Q: The target here is RelE, an addiction module toxin from Campylobacterota, and the binder is a nanobody. How does the starting design sit on it? Residues are numbered sequentially along each chain shown.
Target, RelE: MKILYSGTFKKSAKKLSKHYKSFKKDLNLFITSLNDNPNQGTKLAQGLYKVRIKNSDNNKGKSAGYRIITYSIIEDEIFLVDIYSKSEMENISDVAIDMIVYEYKKG
Starting nanobody: QVQLAESGGGLVQPGGSLRLSCSASGGLDYIYTMGWYRQAPGKQRELVASIDFDDPSKTNYADSVKGRFTISRDNVEKRVYLEMNNLKPEDTAVYYCNAKRVTSEYWGQGTQVTVSS

The predicted pose of the binder on its target:
């Protein structure tokens, strides 16, 4: 499984890691799970998924944890579009998703 | 937001030719592909041809139309064309223009193509 990260994902992850002590552990559990379950979460469009993962710094479970947008249209490859905390942001916009994935598709 | 309008359909005899045109307007940011689909009565809509929005050399065709149909794009006028040659009765369908973003896709109203003697 080849895992690619958008520039936006990397910036968002860096910010979250400064806010939440458990972030790197919680993210690593998700990354590891992709080998067994690459298309997890709620389907938003063809190849596009929203995954809910736990924020171990709070006790509210997955509903108040992180959200990861993934894109997978090439076999054995998954592109991590963005990540955010539900407590800090309600949703990422379709325009942002379209822009990030458009740049990925262009190469 | 994206509006697509097809033209060029009609009645043609087997072996004949038609050229379909699709004009696109509205917010076209981050459209990555445009194409043509068709649907015959009682059948599922199927891809006919697609073309990359930015690189017109990147095209894809259904096996049933390879060598007979050509998709192309006008960079300036935001138009996509389908040249249909050596038409067969099985090409009879409503042809739909399509444009795709990752999060959404858009369809025209369709244009009828009928291949009959």
């Amino acid at each position: 499984m080849k895992i690619l990260y958008s520039g936006t994902f990397k910036k968002s992850a860096k910010k979250l890691s400064k806010h939440y002590k458990s972030f790197k552990k919680d993210l690593n559990l998700f990354i590891t799970s992709l080998n067994d379950n690459p298309n997890q979460g709620t389907k938003l469009a063809q190849g596009l998924y929203k995954v809910r993962i736990k924020n171990s710094d709070n006790n509210k479970g997955k509903s108040a944890g992180y959200r990861i947008i993934t894109y997978s249209i090439i076999e054995d490859e998954i592109f991590l579009v963005d990540i955010y905390s539900k407590s800090e942001m309600e949703n990422i916009s379709d325009v942002a998703i379209d822009m990030i994935v458009y740049e990925y598709k262009k190469g | 937001q994206v509006q697509l309008a097809e033209s060029g359909g009609g009645l043609v005899q087997p072996g004949g030719s038609l050229r379909l045109s699709c004009s696109a307007s509205g917010g076209l940011d981050y459209i990555y592909t445009m194409g043509w689909y068709r649907q015959a009565p009682g059948k599922q809509r199927e891809l006919v041809a697609s073309i990359d929005f930015d690189d017109p050399s990147k095209t894809n065709y259904a096996d049933s139309v390879k060598g007979r149909f050509t998709i192309s794009r006008d960079n300036v006028e935001k138009r996509v064309y389908l040249e249909m040659n050596n038409l067969k009765p099985e090409d009879t369908a409503v042809y739909y223009c399509n444009a795709k973003r990752v999060t959404s896709e858009y369809w025209g109203q369709g244009t009828q193509v009928t291949v009959s003697s």

A: RelE toxins cut messenger RNA and are held in check by an antitoxin. The nanobody leans mostly on target helix residues between D94 and K106, and also reaches strand residues L48 and Y71. In CDR1, binder Y30 lies against target D98, M99 and Y102, while Y32 covers Y102 and K105. In CDR2, D54 hydrogen-bonds to Y102 and forms a salt bridge with K106. In CDR3, R101 rests on D98, V102 fills a space between L48, Y71 and V101, and T103 sits among D94, I97 and D98. The backbones of V102 and T103 both hydrogen-bond to D98, and so does T103's side chain. All of this, structures and outcomes alike, comes from computed interface scores, not from experiment.

Q: The first variant carries R101L and T103Y. R101 contacts target D98, and T103 contacts D94, I97 and D98, with its hydrogen bonds to D98. What happens?

A: It is far inferior by the score, and the starting design remains the best design so far. The model finds no dependable placement for the variant, so there are no new contacts to read. L101 gives up a positive charge beside acidic D98, and Y103 is much bulkier than threonine. Either could plausibly hurt, but the pair can't be separated.

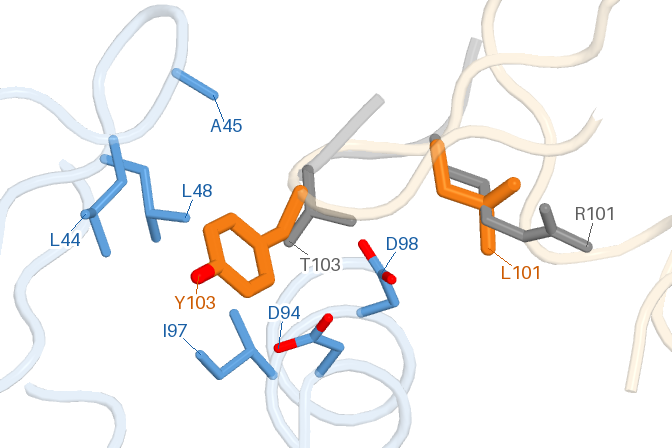
Close-up of R101L and T103Y, with the old side chains in gray, the new ones in orange and target residues, including D94, I97 and D98, in blue. Each close-up shows one of several predicted models, with close polar atoms joined by dashes; the text goes by what most predictions agree on, which may be fewer bonds.

Q: Next, D54Q comes with T103N. D54 has its hydrogen bond to Y102 and salt bridge with K106; T103 has the D94, I97 and D98 contacts. How does this pair fare?

A: The two swaps together are predicted to be severely damaging, and neither is kept. Again the binding pose is unreliable. Q54 is neutral, so it can't keep the salt bridge with K106, but this variant alone doesn't show which swap does the harm.

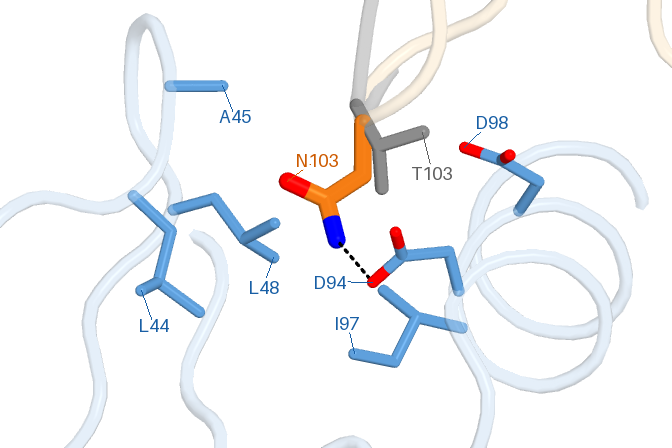
Close-up of T103N, with target residues including D94, I97 and D98.

Q: What about I31A on its own? I31 is in CDR1 and only grazes target Y102.

A: Predicted affinity is much lower, and I31 stays. The model no longer settles on a trustworthy pose. So slight a contact with the target doesn't explain so large a loss. Alanine is much smaller, and I31 may matter for more than what it touches.

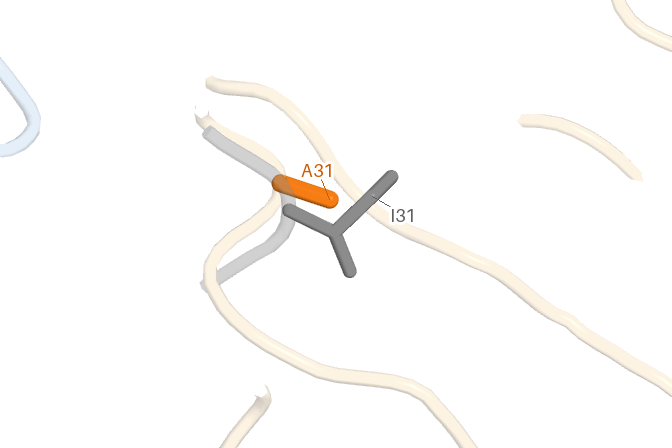
Close-up of I31A, where no target residue is close enough to be drawn.

Q: The following variant pairs Y30N with V102Y. Y30 covers D98, M99 and Y102; V102 nestles against L48, Y71 and V101, and its backbone bonds to D98.

A: This one is far inferior by the score, so the best design so far is unchanged. No reliable interface is predicted. N30 loses an aromatic ring and Y102 of the binder puts a large one where a small side chain sat. Both changes are plausible causes, and the variant doesn't tell them apart.

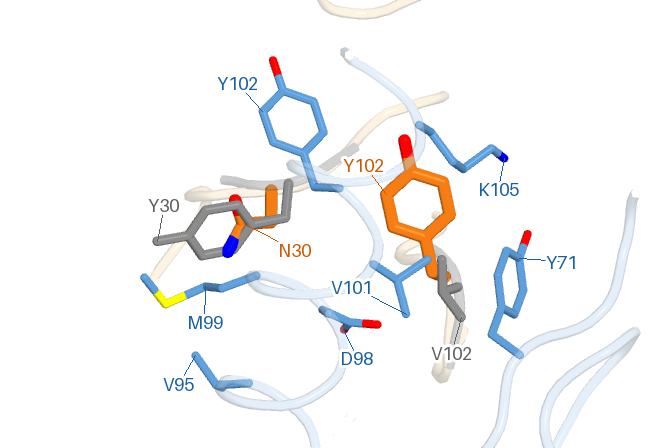
Close-up of Y30N and V102Y, with target residues including Y71, D98, M99 and Y102.

Q: Y30N appears again, now with Y32P. Y32 lies against target Y102 and K105, beside Y30's patch on D98, M99 and Y102. Is that any different?

A: No, the combination is predicted to be strongly damaging, and both tyrosines stay. The modelled complex can't be placed with confidence. Two aromatic side chains leave CDR1 at once, which probably strips away much of its contact surface, though their shares remain unknown.

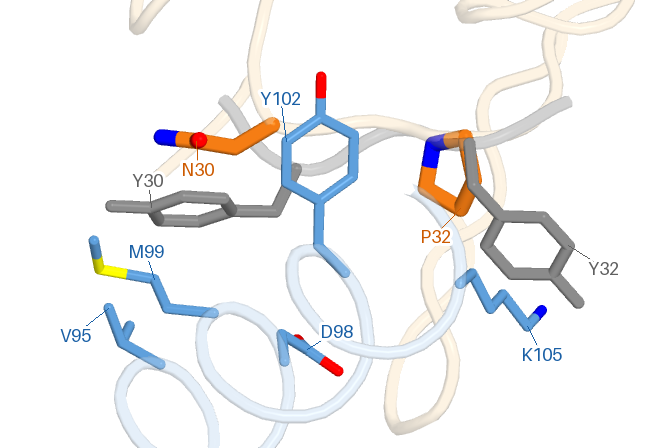
Close-up of Y30N and Y32P, with target residues including D98, M99, Y102 and K105.

Q: Now Y32R with D54E. Y32 covers Y102 and K105, and D54 bonds to Y102 and pairs with K106.

A: The variant is inferior by the score, though less drastically than those before it, and it isn't adopted. This time there is a pose to read. R32 hydrogen-bonds to target Y71 but lies near K105, positive beside positive. E54 keeps its hydrogen bond and contact with Y102, yet the salt bridge with K106 is gone. The repulsion and the lost salt bridge are both likely costs.

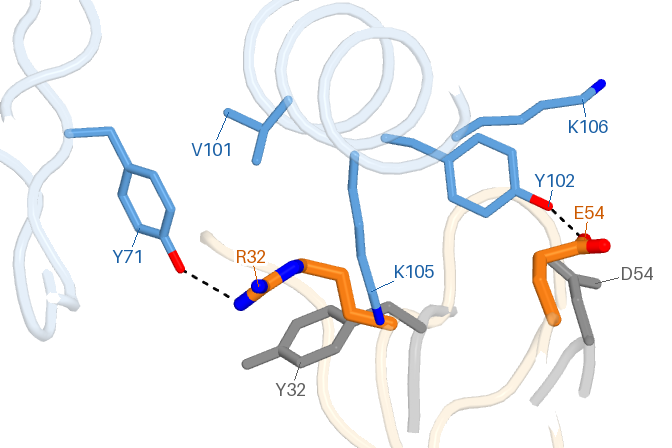
Close-up of Y32R and D54E, with target residues including Y71, Y102, K105 and K106.

Q: Y30Q and I31L change two neighbors in CDR1. Y30 touches D98, M99 and Y102, while I31 just brushes Y102. What do the predictions say?

A: Predicted affinity is far lower, and neither swap is carried forward. The pose is not dependable. Glutamine lacks tyrosine's ring, while leucine is about as large and greasy as isoleucine, but nothing here assigns the loss to one or the other.

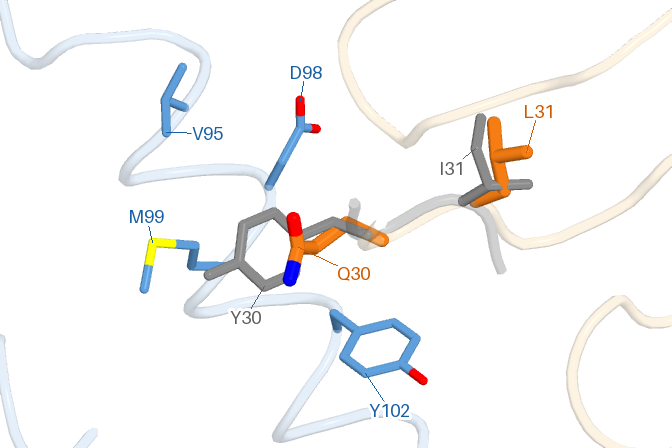
Close-up of Y30Q and I31L, with target residues including D98, M99 and Y102.

Q: Can T103N be judged alone? T103 touches D94, I97 and D98, with backbone and side-chain hydrogen bonds to D98.

A: Yes, and by itself it is predicted to be heavily damaging, so T103 stays. The model again fails to place the binder reliably. Asparagine is polar too, but it lacks threonine's methyl group, which may matter beside I97. This also means the earlier D54Q pair says little about D54Q.

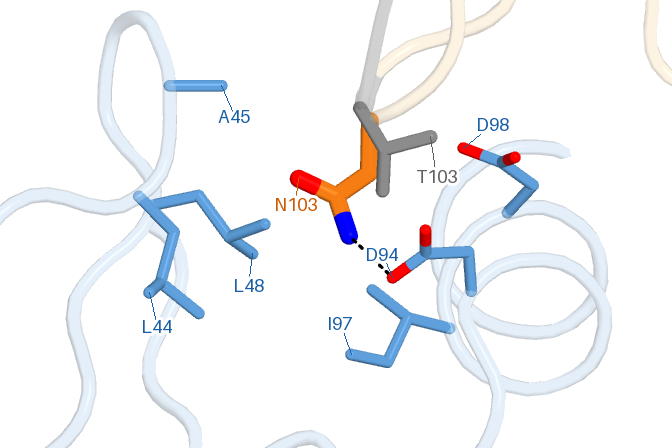
Close-up of T103N as a single swap, with target residues including D94, I97 and D98.

Q: Another pair is D54W with V102T. D54 has the Y102 hydrogen bond and the K106 salt bridge; V102 sits against L48, Y71 and V101.

A: This variant is superior by the score and becomes the best design so far, with both swaps carried forward. W54 trades the salt bridge for broad contact with K105 and K106. T102 keeps all of V102's contacts, including the backbone hydrogen bond to D98. A large aromatic ring can lie well along lysine side chains, which may help, but the gain belongs to the pair.

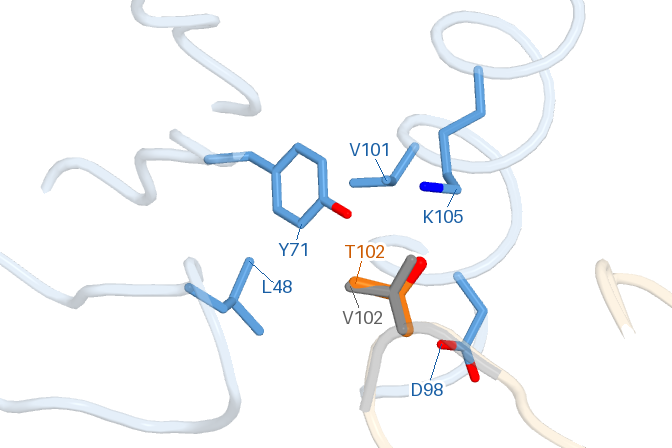
Close-up of V102T, with target residues including L48, Y71, D98 and V101.

Q: Starting from that design, I31T is combined with T102G. I31 grazes Y102, and T102 has the L48, Y71 and V101 contacts plus its backbone bond to D98.

A: The result is far inferior by the score, and I31 and T102 are retained. No pose is trustworthy. Glycine has no side chain to fill the space by L48 and Y71, a likely cost, but I31T may contribute as well.

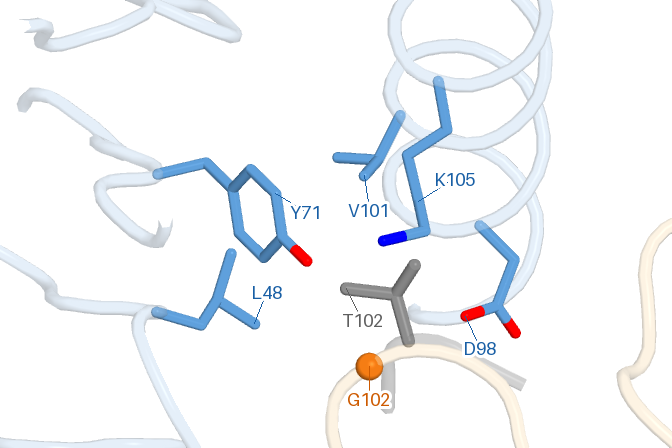
Close-up of T102G, the variant laid onto the earlier design's pose, with target residues including L48, Y71, D98 and V101.

Q: Y32F and T103S are both small changes. In the current design Y32 touches K105, and T103 has its D94, I97 and D98 contacts.

A: Small as they are, together they are predicted to be very damaging, and they are dropped. F32 hardly meets K105, and W54 loses its contact with that lysine too. S103 keeps both hydrogen bonds to D98 and its contact with D94, but no longer lies against I97. The missing methyl group probably accounts for that, though not necessarily for the whole loss.

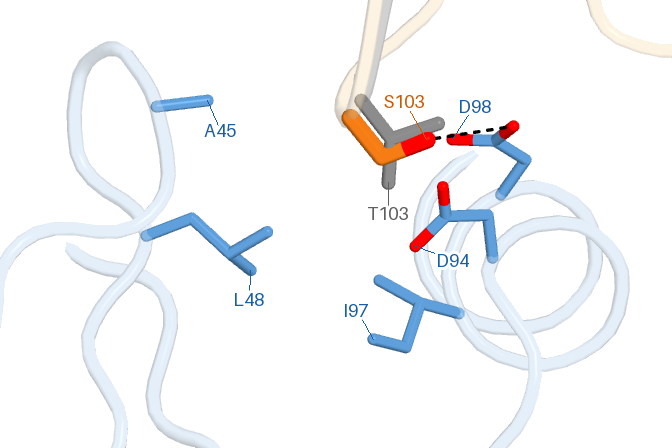
Close-up of T103S, with target residues including D94, I97 and D98.

Q: F53Q changes a CDR2 residue with no lasting contact with the target. Does it matter?

A: It is predicted to be advantageous, and Q53 joins the best design so far. Q53 has no lasting contact with the target either, so the contacts don't explain the gain. A polar side chain may simply suit a spot that isn't buried against the target.

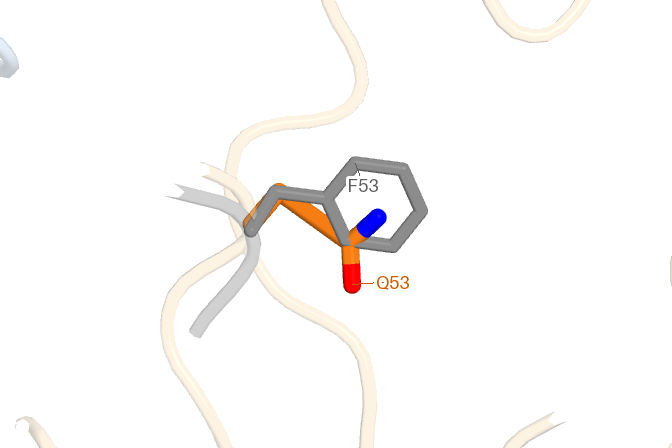
Close-up of F53Q, where no target residue is close enough to be drawn.

Q: Y30Q returns, this time with W54E. Y30 lies on D98, M99 and Y102, and W54 now covers Y102, K105 and K106.

A: Predicted affinity is lower, so Y30 and W54 stay. Q30 still reaches the same three residues. E54 hydrogen-bonds to Y102 and stays near K106 but loses K105. Negative charge near lysines sounds favorable, yet it doesn't make up for what the pair loses, perhaps aromatic surface.

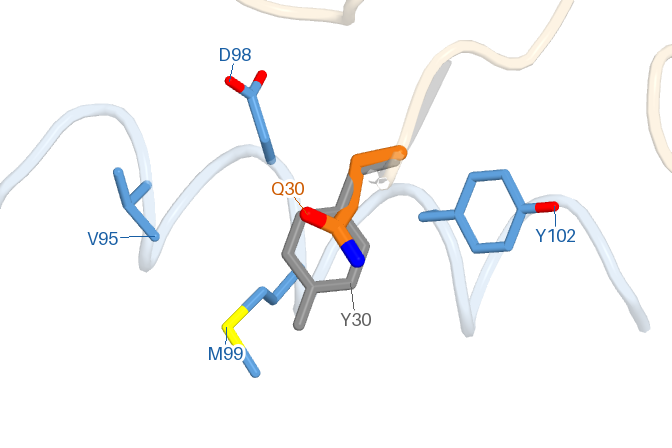
Close-up of Y30Q, with target residues including D98, M99 and Y102.

Q: Then come I31V and T102D. I31 has its faint contact with Y102; T102 sits by L48, Y71 and V101, its backbone bonded to D98.

A: The pair is predicted to be severely damaging and is not kept. The model has no reliable pose for it. D102 would bring a negative charge to a largely greasy spot near acidic D98, a plausible problem, although I31V can't be cleared.

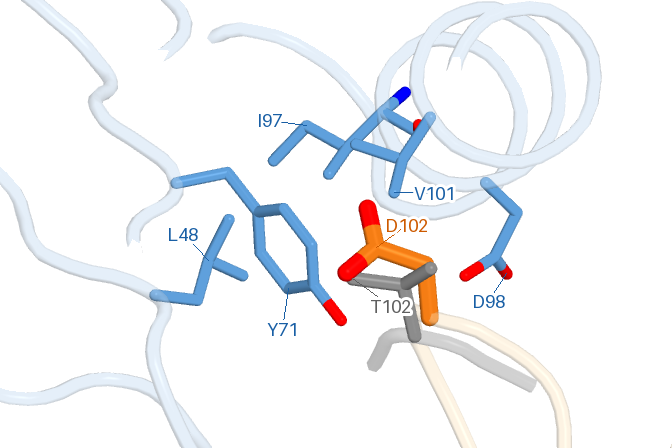
Close-up of T102D, the variant laid onto the earlier design's pose, with target residues including L48, Y71, D98 and V101.

Q: If that spot is greasy, what does T102I do alone? T102 has the same contacts as before.

A: It is inferior by the score, and T102 remains. I102 keeps every contact, including the backbone hydrogen bond, and even adds K105. The contacts therefore don't explain the loss; the extra bulk may fit less comfortably.

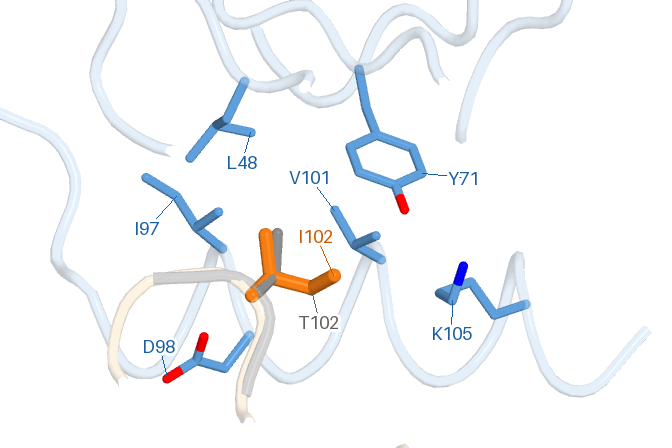
Close-up of T102I, with target residues including L48, Y71, V101 and K105.

Q: W54F swaps one aromatic residue for another. W54 covers Y102, K105 and K106. Is the larger ring needed?

A: Apparently not: the swap is predicted to be tolerated, with affinity about level. F54 touches the same three residues, which suggests that an aromatic ring matters more here than its exact size. With no clear gain, W54 is kept.

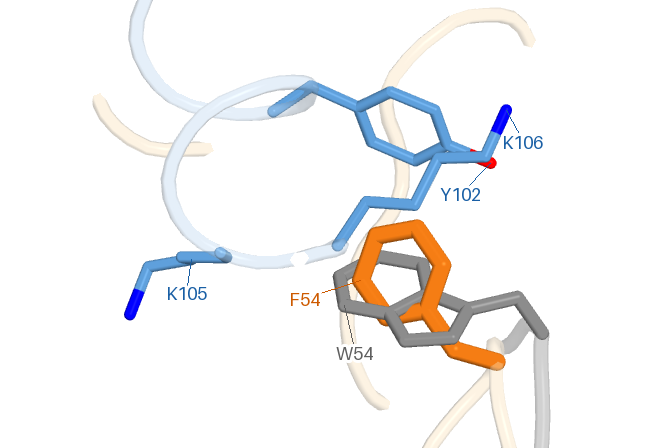
Close-up of W54F, with target residues Y102, K105 and K106.

Q: Consider R101K with E105D, both in CDR3. R101 rests against D98, while E105 has no lasting contact with the target.

A: The variant is superior by the score, and both swaps are carried forward. K101 still rests against D98, and D105 stays clear of the target. Each swap preserves its charge, which fits the unchanged contacts but doesn't explain the gain or say which swap brings it.

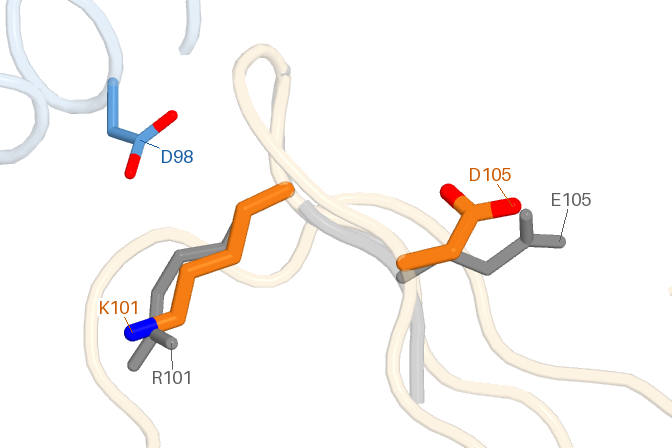
Close-up of R101K and E105D, with target residue D98.

Q: Which design is the overall best?

A: It is this last variant, which combines F53Q, D54W, R101K, V102T and E105D. It is far superior to the start by the score, and its modelled interface is confident. W54 now also hydrogen-bonds to Y102.
Final nanobody: QVQLAESGGGLVQPGGSLRLSCSASGGLDYIYTMGWYRQAPGKQRELVASIDQWDPSKTNYADSVKGRFTISRDNVEKRVYLEMNNLKPEDTAVYYCNAKKTTSDYWGQGTQVTVSS

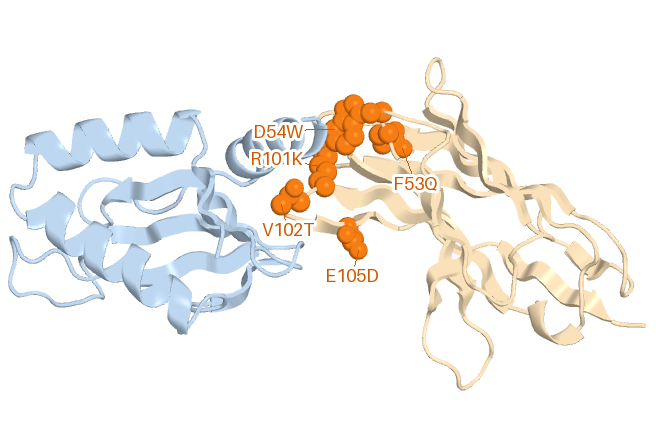
The whole final complex, with the target in pale blue, the binder in pale orange and the side chains that differ from the start as orange spheres.

Q: What should a designer take from this about binding RelE?

A: The predictions favor keeping T103, whose small side chain has both a hydroxyl and a methyl group, against D94, I97 and D98. T103N fails alone, and S and Y fail in pairs. At 102, they favor a compact side chain by L48, Y71 and V101: T serves well, I is worse, and G, D and Y appear only in failed pairs. At 54, an aromatic ring over Y102, K105 and K106 looks best, W or F alike, while E does worse in both its pairs.

Y30 and Y32 are best left as tyrosines, since every variant changing them loses, though always alongside another swap. Positive charge at 32, near K105, looks unwise. I31 deserves caution: I31A fails alone, and L, T and V fail in pairs, for reasons the contacts don't show. At 101, a positive residue beside D98 is favored, with K in a winning pair and L in a losing one. Away from the target, polar Q53 is preferred to F53.